Ranking minibinder variants against a 2'-5' RNA ligase family protein

Our target was a 2'-5' RNA ligase family protein from Cyanophyceae, or possibly one domain of it. Its binding site spanned strands, loops and helices, with hydrophobic patches lying among many lysines and arginines.

The target sequence: MEKSPRLYFIALLPPAELQAEVTAIKQDFADRYGSSHALKSPPHVTLQAPFKWVEEDLDRLTEPLRQFARFHDPISIALSGFGAFPPRVIYIDVEKTPELLQVQAELALDLERRLGIVDDRARGRAFSPHMTVAFKDLKRQAFKAAWPEFRDLPFAAQFTVSELTLLLHRDRQWHIYTQFPLEGEENHNA

The starting design, a 64-residue minibinder: MTFEEMVAKLKADEPLGRIYQSQGFASDEEYIVFLLALEPGGFPLYFELEEWAEENRPDLMDQV

Backbone model:
């Protein structure tokens, strides 16, 4: 009997107060520029792009993720202004700290080694953390109208993330499936 | 560009063809939906695929 795989991704989520603020920005894009697709997920910084996993084997996915989180400290995130991936993506920019880059690289290695999950970013693309506020249904014309408004607009926030979040795609939306505490236990292999 | 032509173009791209071969998609539609769910701009053909799907297969765009 064939298993029915689902899509998951792994991300860092801001605290509820900031989530509400960023969701309001996503709603503004829906209201003014007709781009609502970003509302299908909570505000997040992706560490591992979507991958397929068989729902019946979820324990094999979640146990290594919980173990990974146990041995990593909470992660400091700084948001600073807006950026774009022309021609159709606008995001809040995330500072590329050595801490964040290292956690992402270690997660990617762990996922491949322990679970066979391959990160397409390893194909020569540097990790570019960001918090998307408009994409997919942001048309080129809407992008051209919106981007000058956001390009020089200040936005600044700092927060610490205490959980690694696994998100599940269900019913055309991304839902928090579970979260794993970042506990900072000592790893003597360092 | 037809559905069959887009799929052929994606499968001919080495990284995307390897994804097709290695991950066991039940249909070419599932393969396209998976690629569209990846991070925007995560491969060179991403925005071409996205715009093609929006125009020709909006039902697949709706699944992401």
């Amino acid at each position: 009997m064939e298993k029915s795989p689902r899509l998951y991704f792994i991300a860092l989520l801001p605290p509820a107060e900031l989530q509400a603020e960023v969701t309001a920005i996503k709603q503004d894009f829906a209201d003014r520029y007709g781009s609502s697709h970003a509302l299908k997920s909570p505000p997040h910084v992706t560490l591992q792009a979507p991958f397929k996993w068989v729902e019946e084997d979820l324990d094999r996915l979640t146990e290594p993720l919980r173990q990974f989180a146990r041995f990593h400290d909470p992660i400091s995130i700084a948001l600073s202004g807006f950026g774009a991936f022309p021609p159709r993506v606008i995001y809040i920019d995330v500072e590329k700290t050595p801490e964040l880059l290292q956690v992402q690289a270690e997660l990617a290695l762990d996922l491949e080694r322990r679970l066979g999950i391959v990160d397409d970013r390893a194909r020569g693309r540097a990790f570019s953390p960001h918090m998307t506020v408009a994409f997919k249904d942001l048309k080129r014309q809407a992008f051209k109208a919106a981007w000058p408004e956001f390009r020089d607009l200040p936005f600044a926030a700092q927060f610490t993330v205490s959980e690694l979040t696994l998100l599940l795609h269900r019913d055309r939306q991304w839902h928090i499936y579970t979260q794993f505490p970042l506990e900072g236990e000592e790893n003597h292999n360092a | 560009m037809t559905f069959e032509e887009m799929v052929a173009k994606l499968k001919a791209d080495e990284p995307l063809g390897r994804i097709y071969q290695s991950q066991g998609f039940a249909s070419d539609e599932e393969y396209i939906v998976f690629l569209l769910a990846l991070e925007p701009g995560g491969f060179p053909l991403y925005f071409e695929l996205e715009e093609w799907a929006e125009e020709n297969r909006p039902d697949l765009m709706d699944q992401v």

All the structures and outcomes here were predicted by computer, and none was measured in a laboratory.

In the starting model, the binder's Phe25, Glu30 and Phe34 gathered around target Lys52. A binder loop carrying Glu39 and Pro40 reached target His130, Val89 and Phe135, while the binder's fourth helix faced target Arg88, Lys136, Lys139 and Arg140. At each step, a script mutated the best design so far, which I will call the parent sequence, and the variant was ranked against it.

Step 1. P15E+F25L ranked worse. In the binder's second helix, Pro15 had made no lasting contact, and Glu15 only grazed target Ala122 and Arg123. Leu25 lay against target Lys52, as Phe25 had. Elsewhere, the binder's tail gained contacts, but Gln23 lost its backbone hydrogen bond to target Lys52 and Phe34 left target Leu7. That loosening may explain the result, though we cannot assign it to either mutation.

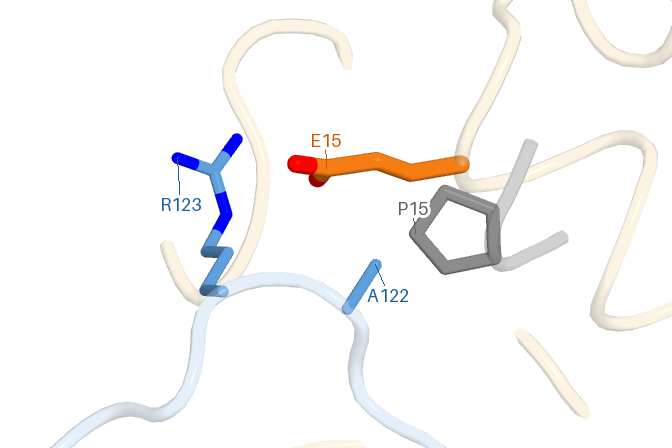
P15E beside target Ala122 and Arg123, with the old side chain gray, the new one orange and target residues blue. The close-ups each come from a single predicted structure, whose polar contacts are dashed; only those that persist from model to model count as bonds in the text.

Step 2. E30D was predicted to be harmless, ranking about level, and the parent sequence stayed. Glu30, in the third helix, had formed a salt bridge with target Lys52. Aspartate, one carbon shorter, found no regular partner, which suggests that this bridge contributed little.

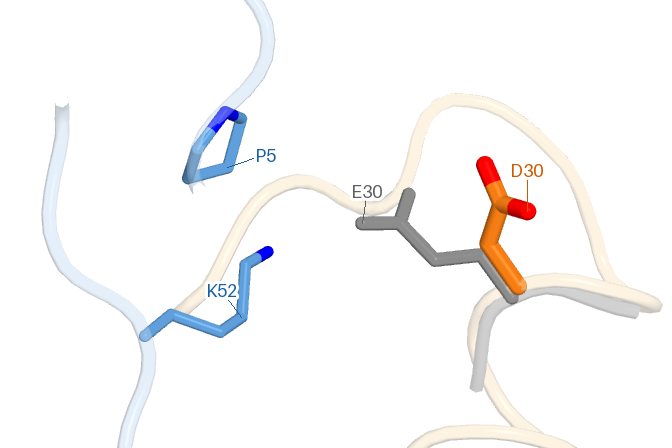
E30D with target Pro5 and Lys52.

Step 3. The pair R18K+F47Y ranked worse. Arg18 had sat near the like charge of target Arg123, whereas Lys18 rested against target Asp120. In the fourth helix, Phe47 had covered target Pro87, Arg88 and Val89; Tyr47 lost Val89, and neighboring binder residues lost contacts with target Lys136 and Arg88. An added hydroxyl may suit that largely nonpolar patch poorly, but it was not tested alone.

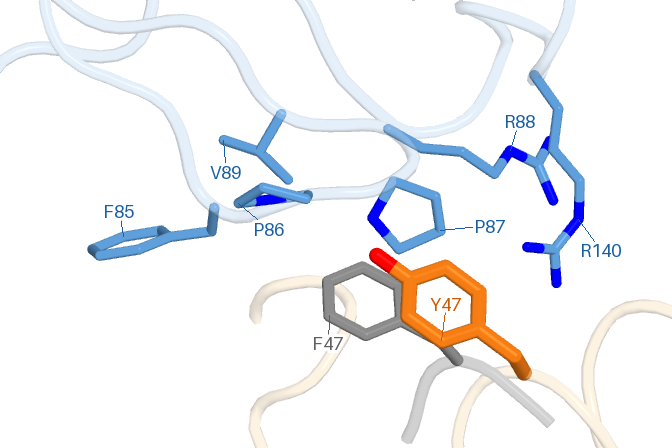
F47Y with target Phe85 through Val89 and Arg140.

Step 4. E39D+E54R was predicted to be very harmful. Glu39 had hydrogen-bonded to target His130, and Glu54, in the fourth helix, had formed salt bridges with target Arg88 and Lys139. The variant could not be placed reliably on the target, so its contacts were unknown. Putting arginine among positive charges plausibly caused repulsion, although the shortened loop side chain may also have mattered.

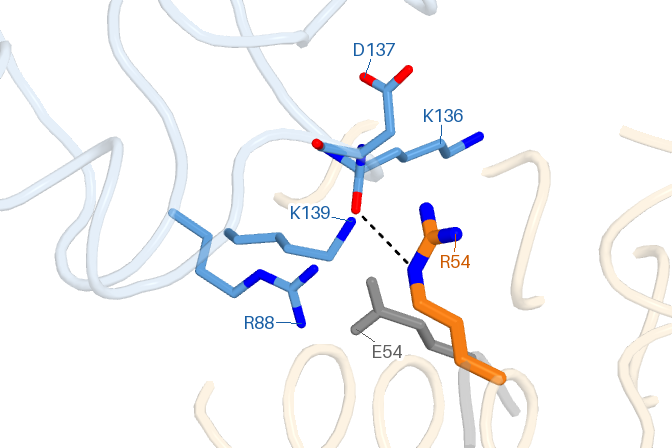
E54R with target Arg88, Lys136, Asp137 and Lys139.

Step 5. With E51V+D62M, the design ranked far worse. Glu51 had packed against target Arg88 and Arg140 and paired with their charges, while Asp62, in the fifth helix, had only brushed target Arg172. Again, no trustworthy arrangement of the complex emerged. Losing the well-connected glutamate seems the likelier cause, but that is an inference from the old contacts alone.

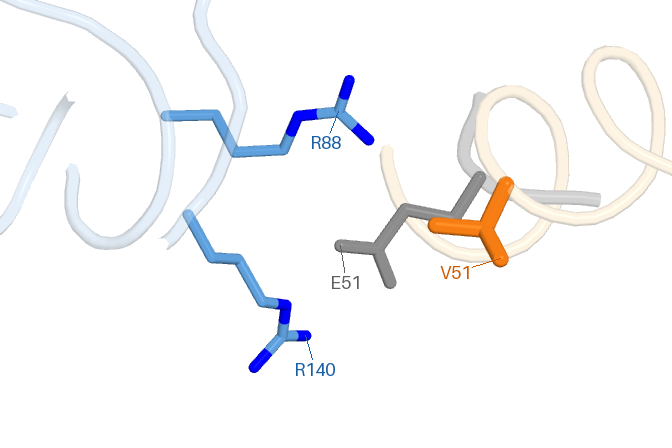
E51V with target Arg88 and Arg140.

Step 6. F25Q was predicted to be harmful. The loop's phenylalanine had leaned on target Lys52, and glutamine held no stable contact. The binder's Gln23, Gly24 and Glu30 also lost their polar bonds to that lysine. A ring lying along the lysine's hydrocarbon stem probably helped hold this whole corner in place.

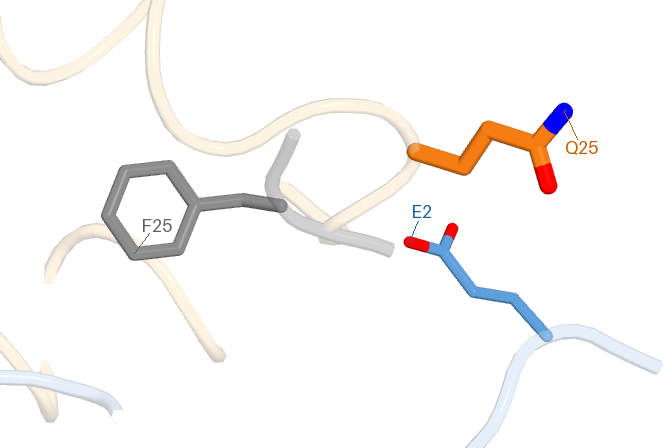
F25Q with target Glu2, the old binder overlaid on the new pose.

Step 7. G41D ranked far better and became the parent sequence. Gly41, in the loop after the third helix, had scarcely reached target Arg125. Asp41 engaged it through a salt bridge and a backbone hydrogen bond. Binder Ser22 also gained a hydrogen bond to target Asp120, and Glu39 gained a backbone hydrogen bond to target Arg121 and packing against Phe135. The acid seems to have anchored the loop beside these arginines.

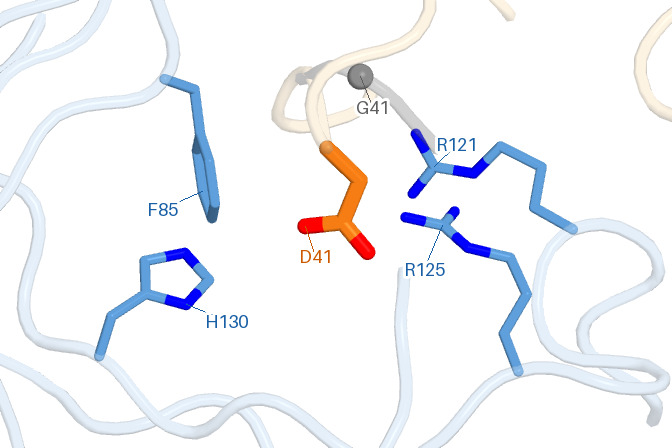
G41D with target Phe85, Arg121, Arg125 and His130.

Step 8. E39D, now on its own, ranked worse. In this parent sequence, Glu39 had hydrogen-bonded to target Thr132 and nestled against Thr132 and Phe135. Asp39 kept only the backbone hydrogen bond to target Arg121. The charge was unchanged, so the likely problem was that, in this setting, the shorter side chain found no replacement partner.

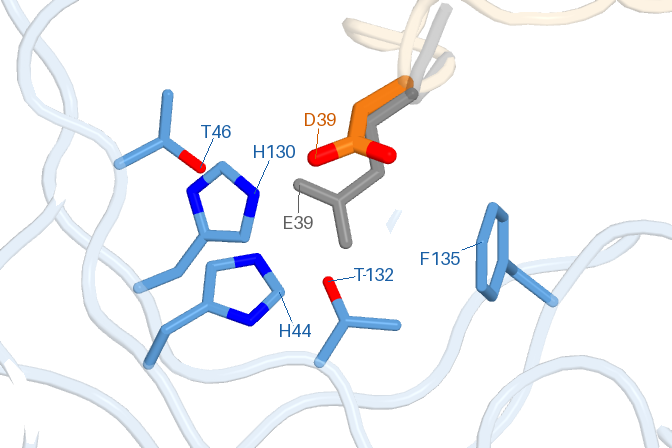
E39D with target His44, Thr46, His130, Thr132 and Phe135.

Step 9. F43Y left the ranking about the same and was not kept. The loop residue Phe43 had rested on target Arg121 and Arg125, while Tyr43 only skimmed Arg125. Binder Ile19 and Glu50 lost contacts too. Apparently the design depended little on the ring's packing here.

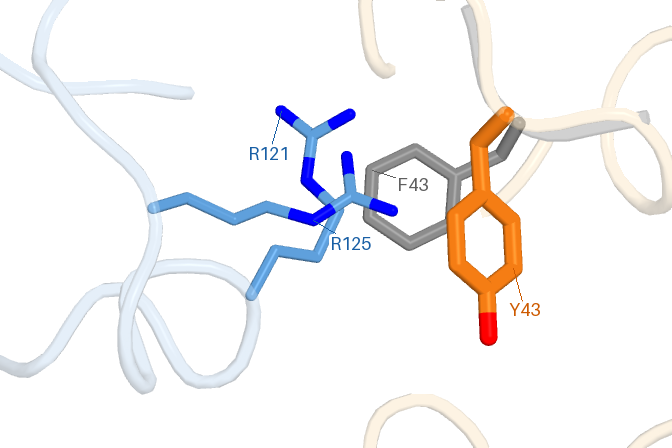
F43Y with target Arg121 and Arg125.

Step 10. S22R+F43D was predicted to be helpful, and both mutations were carried forward. In the second helix, Ser22 had hydrogen-bonded to target Asp120. The longer Arg22 formed a salt bridge with it and packed against it and Val118, despite approaching the positive Arg123. Asp43 gave up the ring's packing and had no consistent partner, while binder Asp41 settled against target Arg121. The new charge pair is an appealing explanation, but the two mutations were not separated.

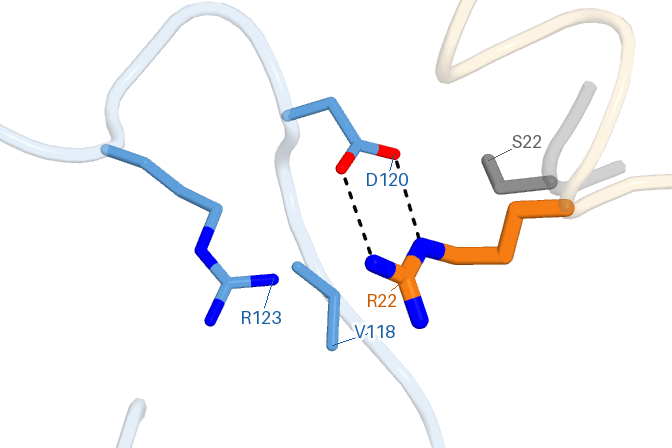
S22R with target Val118, Asp120 and Arg123.

Step 11. E39D+D41G ranked about level with the parent sequence, which was retained. Glu39 had by now been hydrogen-bonding to target His44 and Thr46; Asp39 bonded to His130 instead. Gly41 surrendered the salt bridges to target Arg121 and Arg125, while binder Pro40 gained a backbone hydrogen bond to Arg121. Notice that the acid that had helped so much in step 7 was dispensable here, perhaps because the loop now had other support.

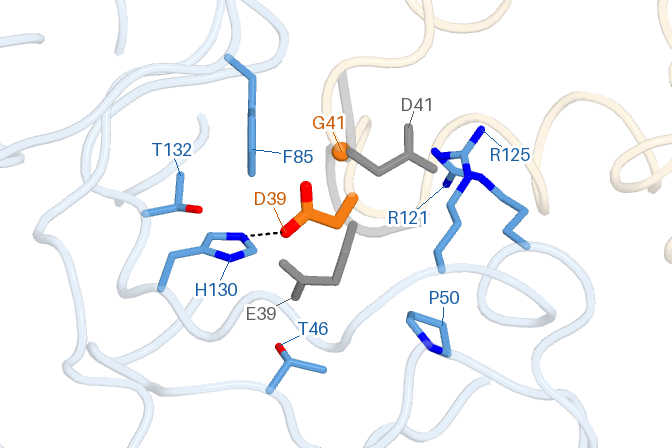
E39D+D41G with target Thr46, Arg121, Arg125, His130 and Thr132.

Step 12. E39D alone was predicted to be harmless this time, though it brought no gain and was not adopted. Asp39 lost the bond to target His44 but kept a hydrogen bond to Thr46 and the backbone bond to Arg121. Compare step 8, where only the backbone bond survived. The shorter acid seemed acceptable when it could still reach a polar partner.

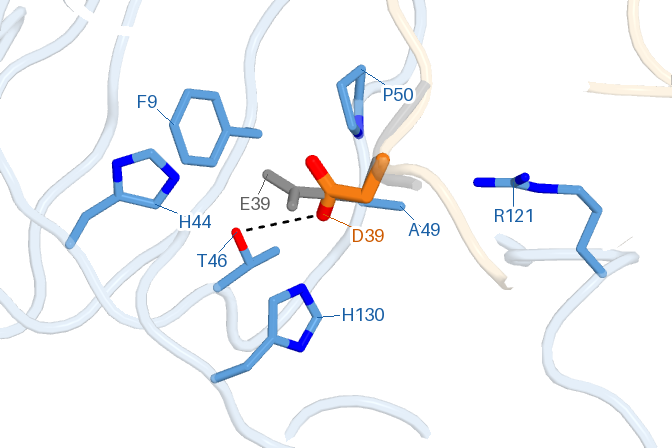
E39D with target His44, Thr46, Arg121 and His130.

Step 13. D41G+Y46L ranked better, giving a new parent sequence. Gly41 replaced the salt bridges to target Arg121 and Arg125 with backbone hydrogen bonds. In the fourth helix, Tyr46 had hydrogen-bonded to target Lys136, whereas Leu46 lay against Arg121. Binder Glu39 shifted toward target His130 and Thr132. Leucine may have suited the arginine's nonpolar stem while glycine let the loop adjust, but Y46L was never tried by itself.

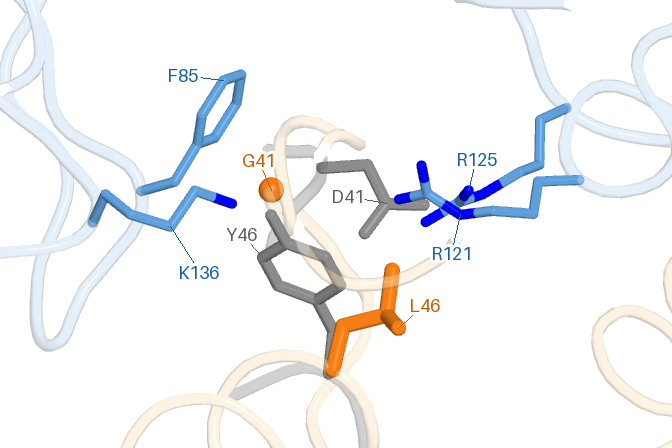
D41G+Y46L with target Phe85, Arg121, Arg125 and Lys136.

Step 14. L16F+D62K made little difference to the ranking and was set aside. In the second helix, Phe16 touched target Arg121 as Leu16 had. Lys62 preserved the backbone hydrogen bond to target Arg172. A bond made through the backbone need not depend on the side chain, which may be why even a charge reversal was tolerated.

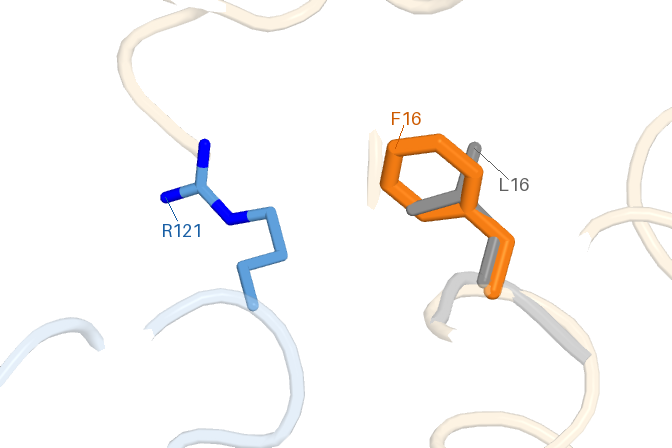
L16F with target Arg121.

Step 15. E30D+E50V was predicted to be harmless, leaving the parent sequence in place. Asp30 again dropped the salt bridge to target Lys52. Glu50 had formed salt bridges with target Arg88 and Lys136, and Val50 kept only the packing against Lys136. Those bridges looked expendable, possibly because binder Glu51 and Glu54 still supplied negative charge nearby.

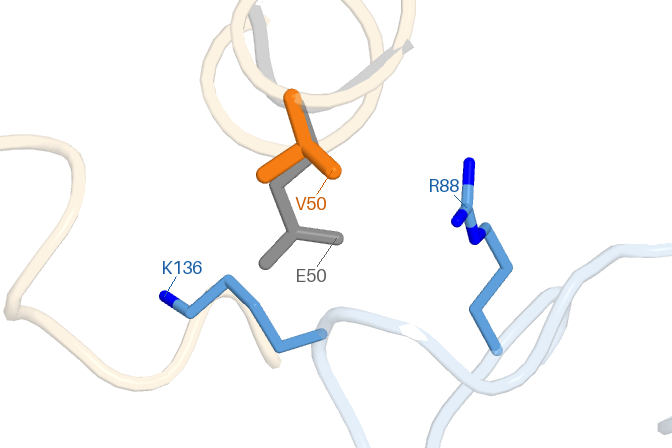
E50V with target Arg88 and Lys136.

Step 16. E54D+M61E ranked about the same and was not carried forward. Asp54 retained the salt bridge with target Arg88 but no longer reached Lys139. In the fifth helix, Met61 had rested against target Lys136, and Glu61 made no persistent contact. Neither lost interaction appeared essential.

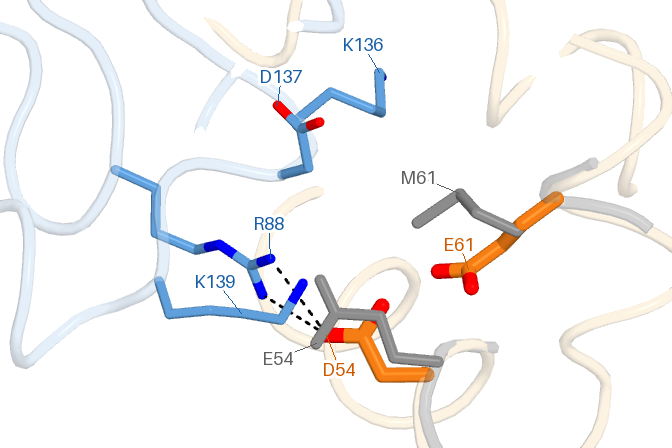
E54D+M61E with target Arg88, Lys136, Asp137 and Lys139.

Step 17. I19W+V64K ranked far worse. Ile19 had fitted against target Asp120 and Arg121, whereas the bulky Trp19 made only glancing contacts. At the binder's end, Val64 had packed against target His37 and made a backbone hydrogen bond to His169; Lys64 kept neither. Binder Phe34 also lost target Pro50 and Phe51, and Pro40 lost Val89. Such scattered losses suggest that the whole binder shifted, and either mutation could have been responsible.

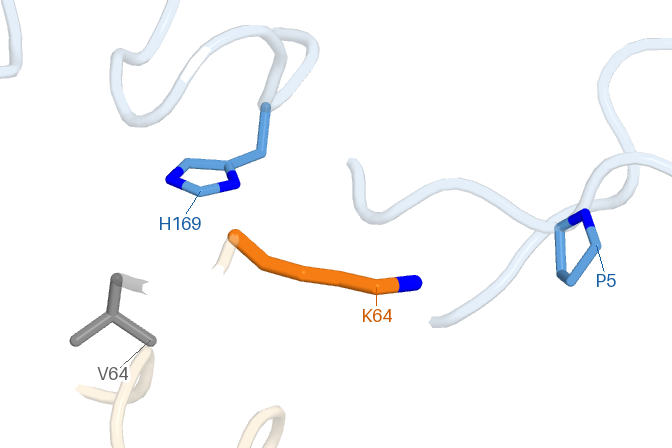
V64K with target Pro5 and His169, the old binder overlaid on the new pose.

Step 18. F25Y+E54Y was predicted to be harmless but did not displace the parent sequence. Tyr25 kept the packing against target Lys52, consistent with a ring suiting that spot. Tyr54 exchanged the salt bridges to target Arg88 and Lys139 for packing against Lys136 and Asp137 and a hydrogen bond to the Asp137 backbone. These contacts may have compensated, so position 54 did not strictly need an acid.

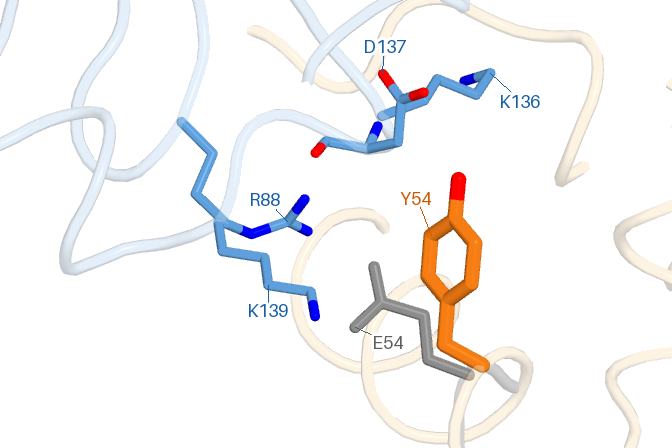
E54Y with target Arg88, Lys136, Asp137 and Lys139.

The best design overall came from step 13: MTFEEMVAKLKADEPLGRIYQRQGFASDEEYIVFLLALEPGGDPLLFELEEWAEENRPDLMDQV

It carried S22R+F43D+Y46L, with position 41 back at glycine. It ranked far better than the start, and its interface was predicted with confidence. In this model, binder Asp43 formed a salt bridge with target Arg121.

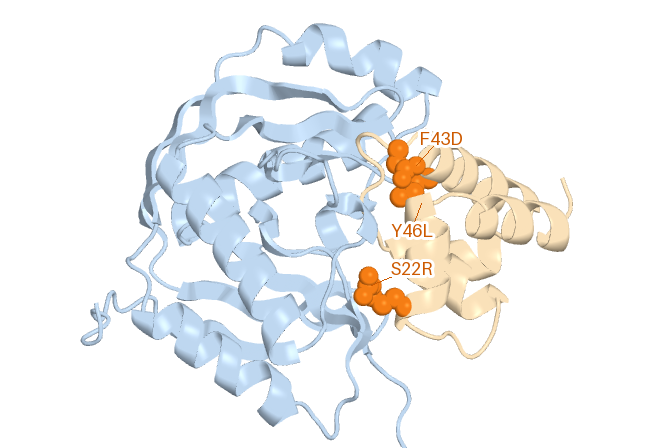
The whole final complex, with the target pale blue, the binder pale orange and side chains that differ from the start as orange spheres.

So what did this target want from a binder? The predictions favored surrounding target Arg121 with nonpolar side chains at binder positions 16, 19 and 46, with an acid at 43 and an arginine at 22 facing target Asp120. The changes at 22, 43 and 46 each arrived with another mutation, so their separate shares remained uncertain. In the binder's loop, glutamate was the more dependable choice at 39, while 41 could engage the target's arginines through either aspartate or a glycine backbone, depending on its neighbors.

The predictions also favored keeping an aromatic ring at binder position 25 against target Lys52, hydrophobic packing from Phe34, Pro40 and Phe47, and Glu51 facing target Arg88 and Arg140. Binder positions 30, 50, 61 and 62 tolerated change, and 54 accepted aspartate or tyrosine. The rankings argued against glutamine at 25 and, on evidence from paired mutations only, against glutamate at 15 with leucine at 25, lysine at 18 with tyrosine at 47, and most strongly the variants carrying valine at 51, arginine at 54, or tryptophan at 19 with lysine at 64.